Student: A helix proline in the target, a carboxylesterase from Oceanospirillaceae, is flanked by aromatic rings from our nanobody binder.

The target sequence is: MNLIEIPEQVTIEPERTADACLIWLHGLGADGYDFVSLMPHIGKRTDIRSLRCIFPHAPVRPVTFSGGMEMRSWYDIYASSPKRQVSQEQLLGSVSRILSIIQQQIDSGIESHRILLAGFSQGGAVAYQTAADCPHALGGLICLSTYIAELPTHSLSFQPANEALSIMIGHGTRDAVVPISLGDNARHQLEQLGFTPEWQSYPIQHEVCFEEADDVAAFIHRRINIAHPTPQPR

The starting binder is: EVQLVESGGGLVQPGRSLTLSCAASGFTISDYFMGWYRQAPGKQRELVAAIYDDFILHADSVKGRFTISRDNAKNSIYLQMNSLRPEDTALYYCAARELIASGKYDYWGQGTQVTVSS

The two are predicted to dock like this:
Amino acid sequence: MNLIEIPEQVTIEPERTADACLIWLHGLGADGYDFVSLMPHIGKRTDIRSLRCIFPHAPVRPVTFSGGMEMRSWYDIYASSPKRQVSQEQLLGSVSRILSIIQQQIDSGIESHRILLAGFSQGGAVAYQTAADCPHALGGLICLSTYIAELPTHSLSFQPANEALSIMIGHGTRDAVVPISLGDNARHQLEQLGFTPEWQSYPIQHEVCFEEADDVAAFIHRRINIAHPTPQPR
Amino acid sequence: EVQLVESGGGLVQPGRSLTLSCAASGFTISDYFMGWYRQAPGKQRELVAAIYDDFILHADSVKGRFTISRDNAKNSIYLQMNSLRPEDTALYYCAARELIASGKYDYWGQGTQVTVSS
Repeated sequence: MNLIEIPEQVTIEPERTADACLIWLHGLGADGYDFVSLMPHIGKRTDIRSLRCIFPHAPVRPVTFSGGMEMRSWYDIYASSPKRQVSQEQLLGSVSRILSIIQQQIDSGIESHRILLAGFSQGGAVAYQTAADCPHALGGLICLSTYIAELPTHSLSFQPANEALSIMIGHGTRDAVVPISLGDNARHQLEQLGFTPEWQSYPIQHEVCFEEADDVAAFIHRRINIAHPTPQPR
Repeated sequence: EVQLVESGGGLVQPGRSLTLSCAASGFTISDYFMGWYRQAPGKQRELVAAIYDDFILHADSVKGRFTISRDNAKNSIYLQMNSLRPEDTALYYCAARELIASGKYDYWGQGTQVTVSS
């Protein structure tokens, strides 16, 4: 596999012509490299030989609840307690950027139902809103250790193309950074919208364990190698 | 005690070859995402190549010229560098990373210098 980095993202190009794409959004203070080491784990459980993986870098910005410390952040966080308060403008700016990446993959010839979106922590909040706002039917959504952000003038409402989107939710039971109740609230909100997300908790903190990585790999397999298999050769 | 020790760097002319070695001790390399990184003066450290089991990753800038390999019996990884160019001049690091993500890293070697100059 071939790694390509530009200032905005890391891309892992598959050995074969790409016909599927995984877009993975990292958490606060990390970068696009954070989940690259997950790739061999996924590859042991599903065929990734035509899967392009895109790991965008969040922009470096001051983060208010961290005392203005500059780090890679998809959106500013004003408070995490008693209620998580975030910049709607910056979150929607990040959503717009990820929608543009999705469109670029479609324009390159990848069918939209073979595009998967994933996010961890802050990246998961962007992933939820991106999937909801996406006008193209996506292959699936993976939300790990995360929440649905409350946006005062932009409530979560799925475009018709994604009203039946397959969603996986994973969360650590001992997560002190994003309490599991926030992940459970996201599940409940999706159920109220008519979804049946796959939910699994793990006895871990704010992290991804080996079992969770296995469940992610199984979800990817079901979405791109069973439900929406590689297009037939001509 | 965990250690990664690089060797095989040096001064070479453009178009020549070098083989870098990284010997690991204190852990089993087959359990880790093993990689070669490089840092040129004034630039950020970048991934050159990585290996885990049958998964191999090369940076586009070295594709077709550099090859990563592993010897589990010697607990070592290697970087075969062919057709060396002046832009390959850097300090080359061996690194080990946990497969399962998020904030937990990483053993780093001290680095071995590669200088490509006519």

How should I read each step?

Tutor: Every structure and outcome here is computed, and no affinity is measured. Numbering runs sequentially along each chain, without an antibody scheme. Your proline is Pro40, met by the binder's Phe33 in CDR1 and its Tyr52 and Phe55 in CDR2.

Student: The first swap is I100V in CDR3, where the binder's Ile100 rests against target Val208 and Cys209. How does it compare with the start?

Tutor: The predictions match closely, so Ile100 stays. Valine keeps those neighbours and also meets target Phe210, suggesting that isoleucine's extra carbon is dispensable.

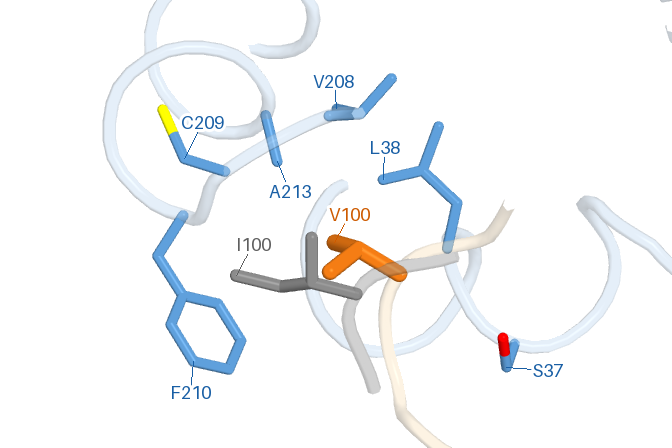
I100V beside target Val208, Cys209 and Phe210, with the old side chain gray, the new one orange and target residues blue. Throughout, dashed lines are the polar contacts of just the one model drawn; the discussion ignores those that don't recur across predictions.

Student: The binder's Tyr52 lies against target Pro40. Does Y52H bind more tightly?

Tutor: Yes, it is predicted to, and it becomes the best design so far. Histidine still touches Pro40, while the binder's framework Leu47 gains a backbone hydrogen bond to target Tyr33. The smaller ring may let the binder settle differently, though the local contacts don't explain the gain.

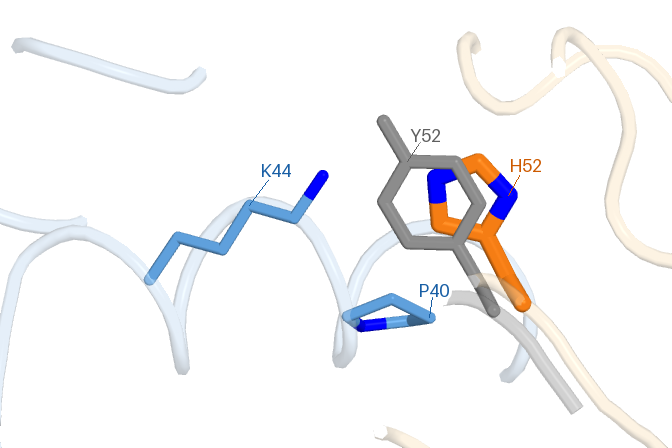
Y52H with target Pro40 and Lys44.

Student: The binder's Phe55 sits among target Met1, Met39 and Pro40. If I introduce F55Q, does binding go down?

Tutor: Yes, predicted binding drops sharply, and Phe55 stays. The variant cannot be placed reliably on the target. A polar amide is probably a poor substitute for a ring among these hydrophobic side chains.

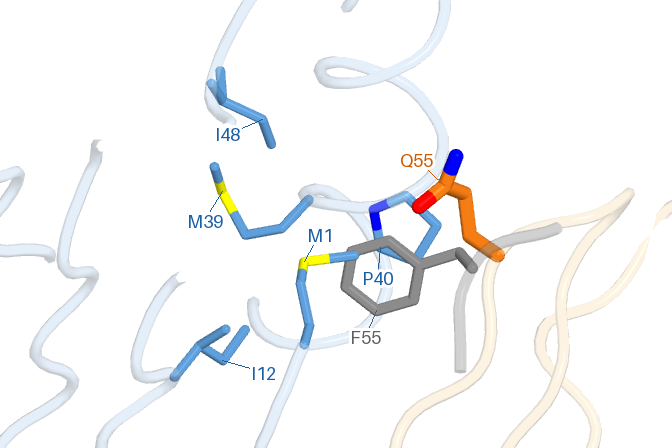
F55Q with target Met1, Met39, Pro40 and Ile48.

Student: Imagine H58M and A101V together. The binder's His58, in CDR2, pairs its backbone with target Met1 and Leu3, and its Ala101, in CDR3, touches target Asp34 and Phe35. How would affinity compare?

Tutor: Predicted affinity is comparable, so neither swap is kept. Met58 preserves the pairing. Val101 touches target Phe35 and Val208, forming a backbone hydrogen bond with the latter, but the binder's Leu47 bond is lost. Gains and losses may cancel.

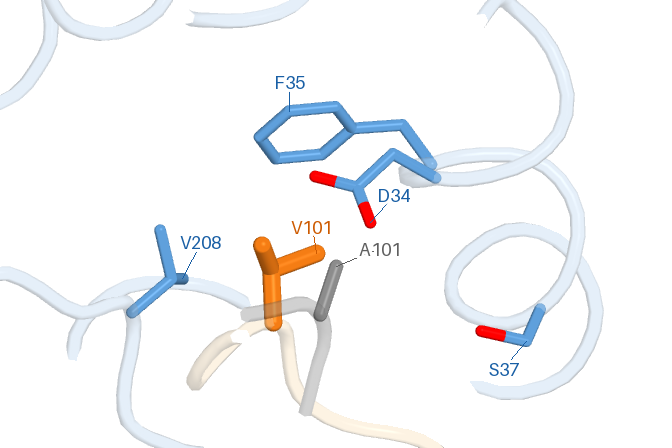
A101V with target Asp34, Phe35 and Val208.

Student: In the binder's CDR3, Arg97 makes a salt bridge with target Asp34, bonds to its backbone and touches Ser37, while binder Ser102 only grazes Asp34. How does R97K with S102M compare with the best design so far?

Tutor: It outperforms it in the predictions, and both swaps carry forward. Lys97 loses the salt bridge but keeps the other contacts, and the binder's Leu47 bond disappears. Met102 reaches target Phe35, Phe120 and Glu207. A flexible, nonpolar chain against aromatic rings is a plausible benefit, but this step doesn't separate the swaps.

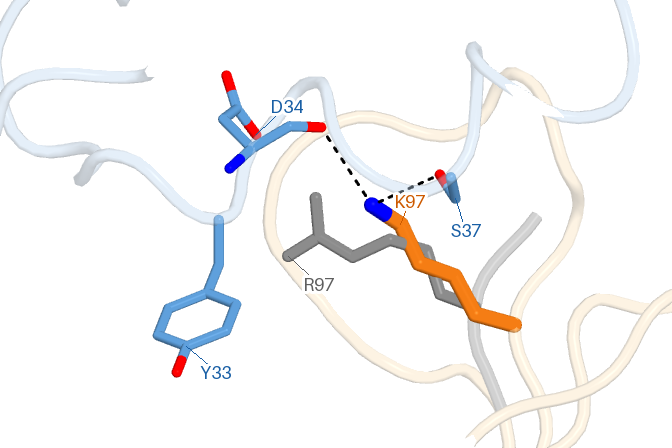
R97K with target Tyr33, Asp34 and Ser37.

Student: The binder's His58 still pairs with target Met1 and Leu3. Does H58V tighten binding?

Tutor: No, computed binding is essentially unchanged, and His58 stays. Valine makes the same backbone hydrogen bonds, which presumably depend little on the side chain.

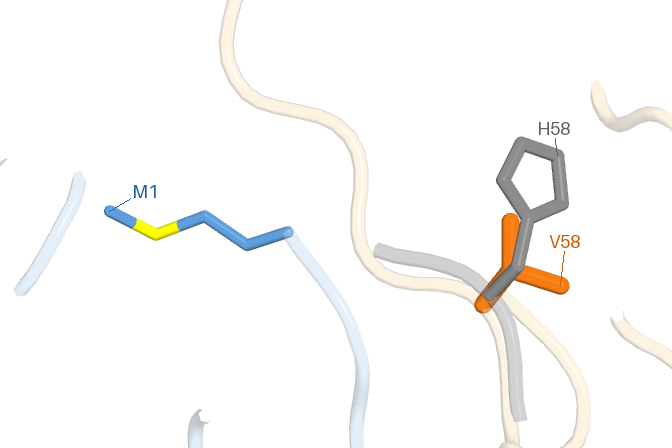
H58V with target Met1.

Student: Gly103 in the binder's CDR3 has no consistent contact with the target. Does binding fall with G103N?

Tutor: No, it is predicted to hold steady, so glycine remains. Asn103 makes a backbone hydrogen bond to target Asp34, apparently with little net benefit. An interface hydrogen bond often just replaces one with water.

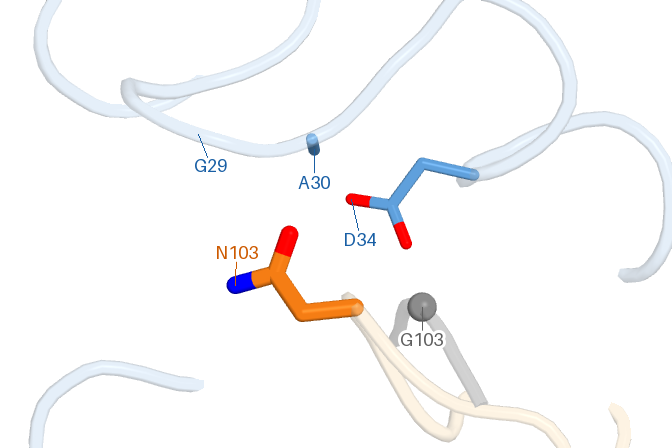
G103N with target Gly29, Ala30 and Asp34.

Student: Suppose the only swap is F33Y, where the binder's Phe33 covers target Val36, Ser37 and Pro40. What happens to affinity?

Tutor: Predicted affinity is lower, and Phe33 stays. Tyrosine retains Ser37 and Pro40 but loses Val36. New contacts elsewhere, with target Asn2, His41 and Ala213, don't compensate. The added hydroxyl may be awkward to accommodate against this helix.

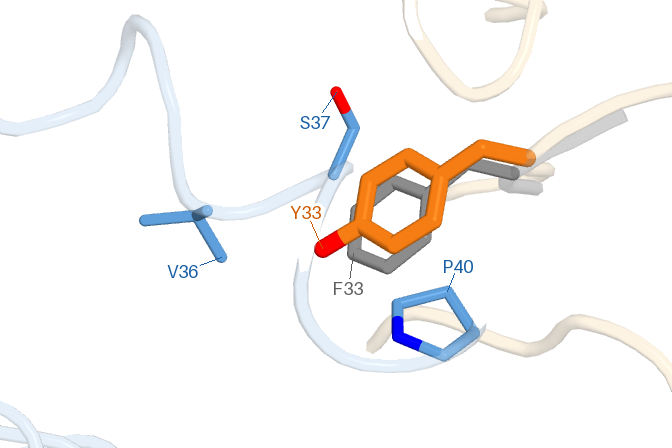
F33Y with target Val36, Ser37 and Pro40.

Student: The binder's Phe55 now touches target Met1, Met39, Pro40 and Ile48, and its Ile100 meets target Val208, Cys209 and Phe210. How does F55V with I100Y compare?

Tutor: It falls far short in the predictions, and both swaps are dropped. Val55 loses Met39 and Ile48 while meeting target Lys44, and Tyr100 loses Val208. Elsewhere, binder Asp54 gains a salt bridge to Lys44, but a hydrogen bond to target Ser37 and a contact with Glu207 go. Valine may underfill the hydrophobic patch, though the tyrosine could also contribute.

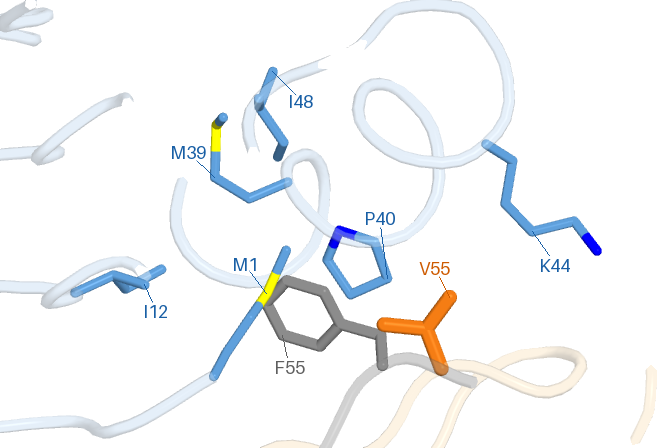
F55V with target Met1, Met39, Pro40, Lys44 and Ile48.

Student: Leu57 in the binder's CDR2 contacts target Met1, Leu3 and Ile12, while binder Ala101 just brushes target Asp34 and Ser37. Do L57V and A101R give tighter binding?

Tutor: No, modelled binding is about the same, and neither is adopted. Val57 keeps only Met1, and Arg101 stays as peripheral as alanine. The binder's Leu47 and Lys63 pick up target Leu3 and Asn2 respectively, perhaps offsetting valine's shorter reach.

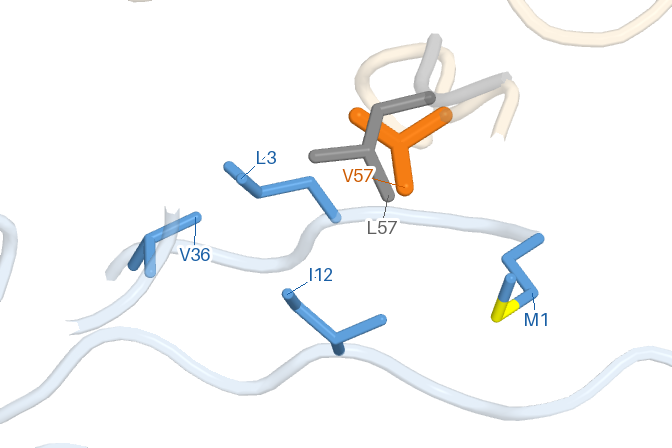
L57V with target Met1, Leu3 and Ile12.

Student: If I put F55K into the binder, replacing the ring among target Met1, Met39, Pro40 and Ile48, does binding go down?

Tutor: Yes, the predicted drop is large, with no dependable binding arrangement, so Phe55 remains. Lysine is long, but burying its charge among nonpolar residues is likely to be costly.

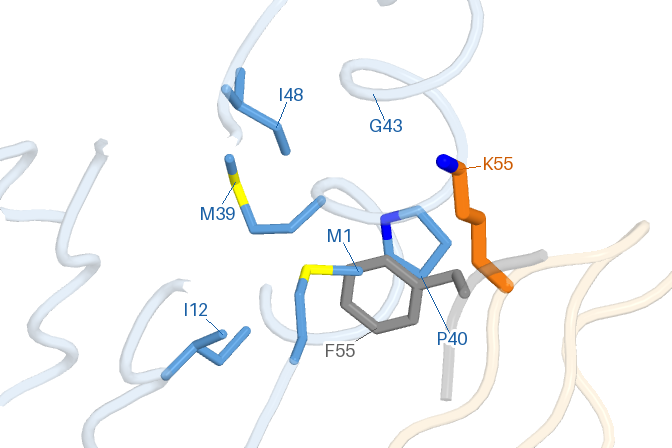
F55K with target Met1, Met39, Pro40 and Ile48.

Student: Ile56 in the binder's CDR2 bonds backbone to backbone with target Met1. How would a version differing only by I56W compare?

Tutor: Its expected affinity is lower, so Ile56 stays. The backbone bond survives, while binder Met102 loses target Glu207. The local contacts don't explain the decline, although tryptophan's bulk might disturb the binder's own loop.

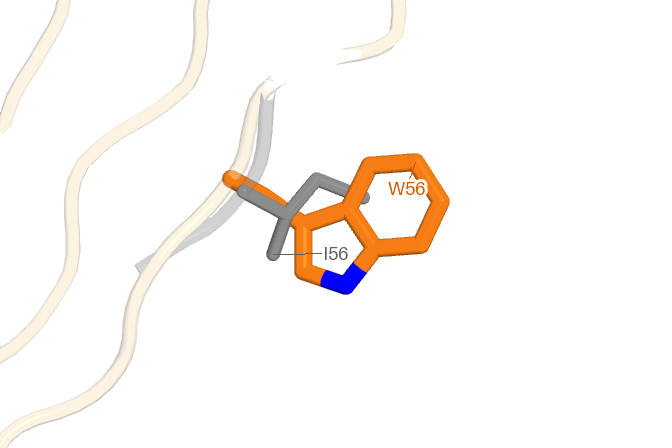
I56W, with no target residue near enough to be drawn.

Student: This step combines F55I and I100P. The binder's Phe55 lies against target Met1, Met39, Pro40 and Ile48, and its Ile100 against target Val208, Cys209 and Phe210. How does the pair fare?

Tutor: It is predicted to fall well below the best design so far and is discarded. Pro100 keeps the same neighbours, but Ile55 loses Met39 and Ile48, as valine does. Among other shifts, binder Leu99 loses its hydrogen bond to target Ser37, and binder Met102 leaves target Phe120. Hydrophobicity without the ring's reach may be insufficient at position 55, though proline could share the blame for this large loss.

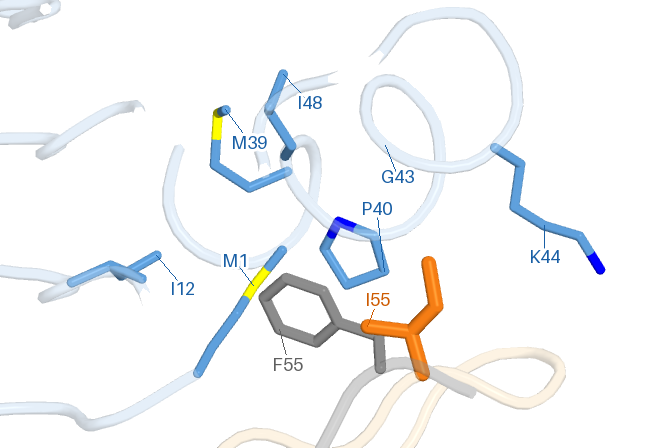
F55I with target Met1, Met39, Pro40 and Ile48.

Student: The binder's Phe33 leans on target Val36, Ser37 and Pro40, and its His58 pairs with target Met1 and Leu3. Does F33N with H58F bind more tightly?

Tutor: No, predicted binding is much weaker, and neither is kept. No trustworthy placement emerges. Since position 58 tolerates valine, losing the ring at 33 is the likelier cause, but the swaps aren't tested separately.

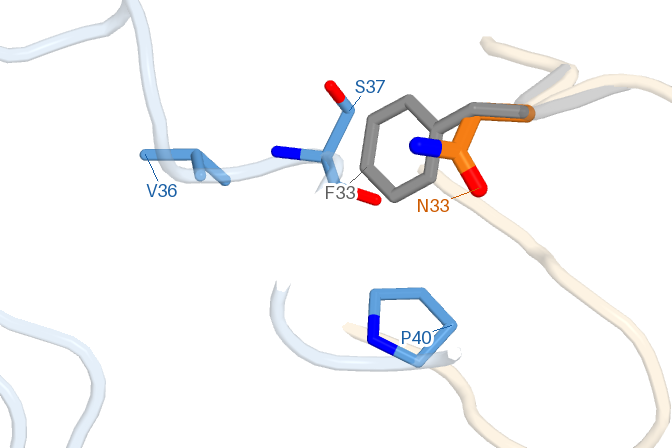
F33N laid onto the earlier design's pose, with target Val36, Ser37 and Pro40.

Student: With binder Ile100 still against target Val208, Cys209 and Phe210, does I100T reduce binding?

Tutor: No, predicted binding goes up, making this the best design so far. Thr100 keeps Cys209 and Phe210 but releases Val208, and binder Lys63 gains contact with target Asn2. Similarly sized valine gives no gain in the starting design, so the hydroxyl may suit a partly exposed spot. No new hydrogen bond to the target appears, however, and the reason remains uncertain.

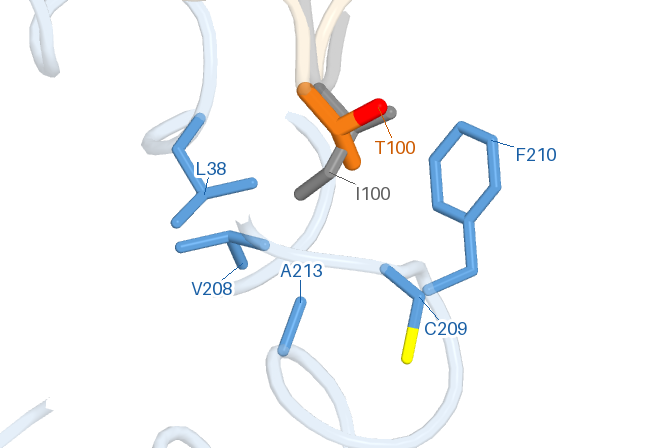
I100T with target Val208, Cys209 and Phe210.

Student: Imagine adding just L57Y, where the binder's Leu57 now touches target Met1 and Ile12. How would affinity compare?

Tutor: Computed affinity is far lower, so Leu57 stays. The variant finds no convincing position on the target. This spot accepts the smaller valine in a paired swap, so tyrosine may be too bulky or too polar for it.

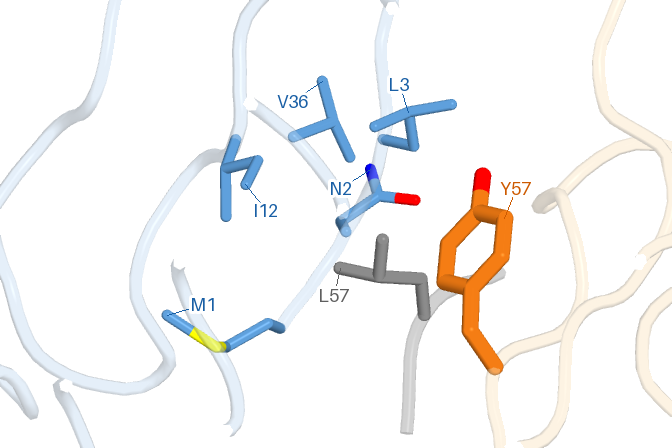
L57Y with target Met1, Leu3 and Ile12.

Student: The binder's His58 pairs with target Met1 and Leu3, while its Met102 contacts target Asp34, Phe35, Phe120 and Glu207. How does H58Y with M102P compare?

Tutor: It falls short in the predictions, and neither carries forward. Tyr58 preserves the pairing, whereas Pro102 retains only Phe35. Binder Glu98 gains a backbone hydrogen bond to target Ser37, and binder Asp60 loses target Ile4. Proline's short, rigid ring is the more plausible cause, although it isn't isolated here.

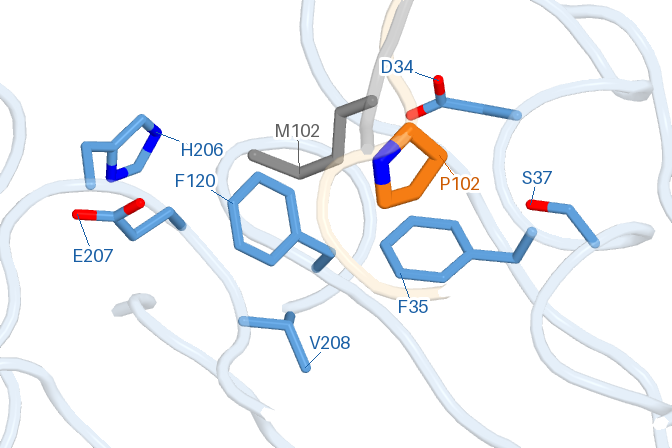
M102P with target Asp34, Phe35, Phe120 and Glu207.

Student: Which design is best overall?

Tutor: The one carrying Y52H, R97K, I100T and S102M. It is predicted to bind far better than the start, with a confidently modelled interface.

Its sequence is: EVQLVESGGGLVQPGRSLTLSCAASGFTISDYFMGWYRQAPGKQRELVAAIHDDFILHADSVKGRFTISRDNAKNSIYLQMNSLRPEDTALYYCAAKELTAMGKYDYWGQGTQVTVSS

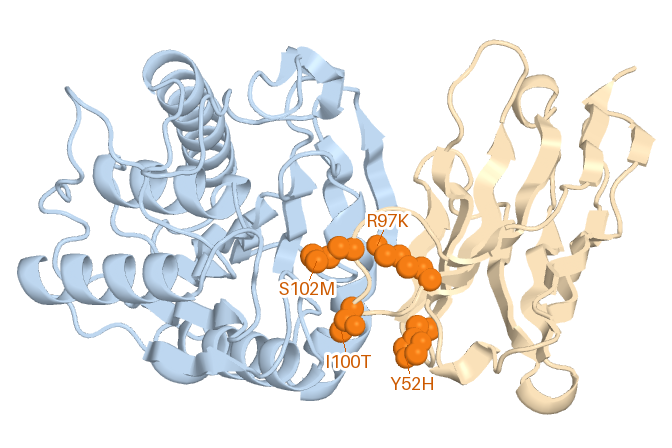
The whole final complex, with the target pale blue, the binder pale orange and side chains that differ from the start as orange spheres.

Student: So what does this target want from a binder?

Tutor: The predictions favor phenylalanine at binder position 55, against target Met1, Met39, Pro40 and Ile48, with another phenylalanine at binder position 33 and histidine at 52 also meeting Pro40. Binder residues 56, 58 and 60 pair their backbones with the target's first strand, and a modest aliphatic side chain suits 57. In CDR3, they favor threonine at 100, beside target Cys209 and Phe210, and the combination of lysine at 97 with methionine at 102, which reaches target Phe35 and Phe120.

Binder positions 58, 101 and 103 appear more forgiving. The predictions argue against polar or charged residues at 55, large aromatics at 56 and 57, and tyrosine at 33. Less certainly, because they come from paired swaps, they also disfavor branched aliphatics at 55, asparagine at 33 and proline at 102.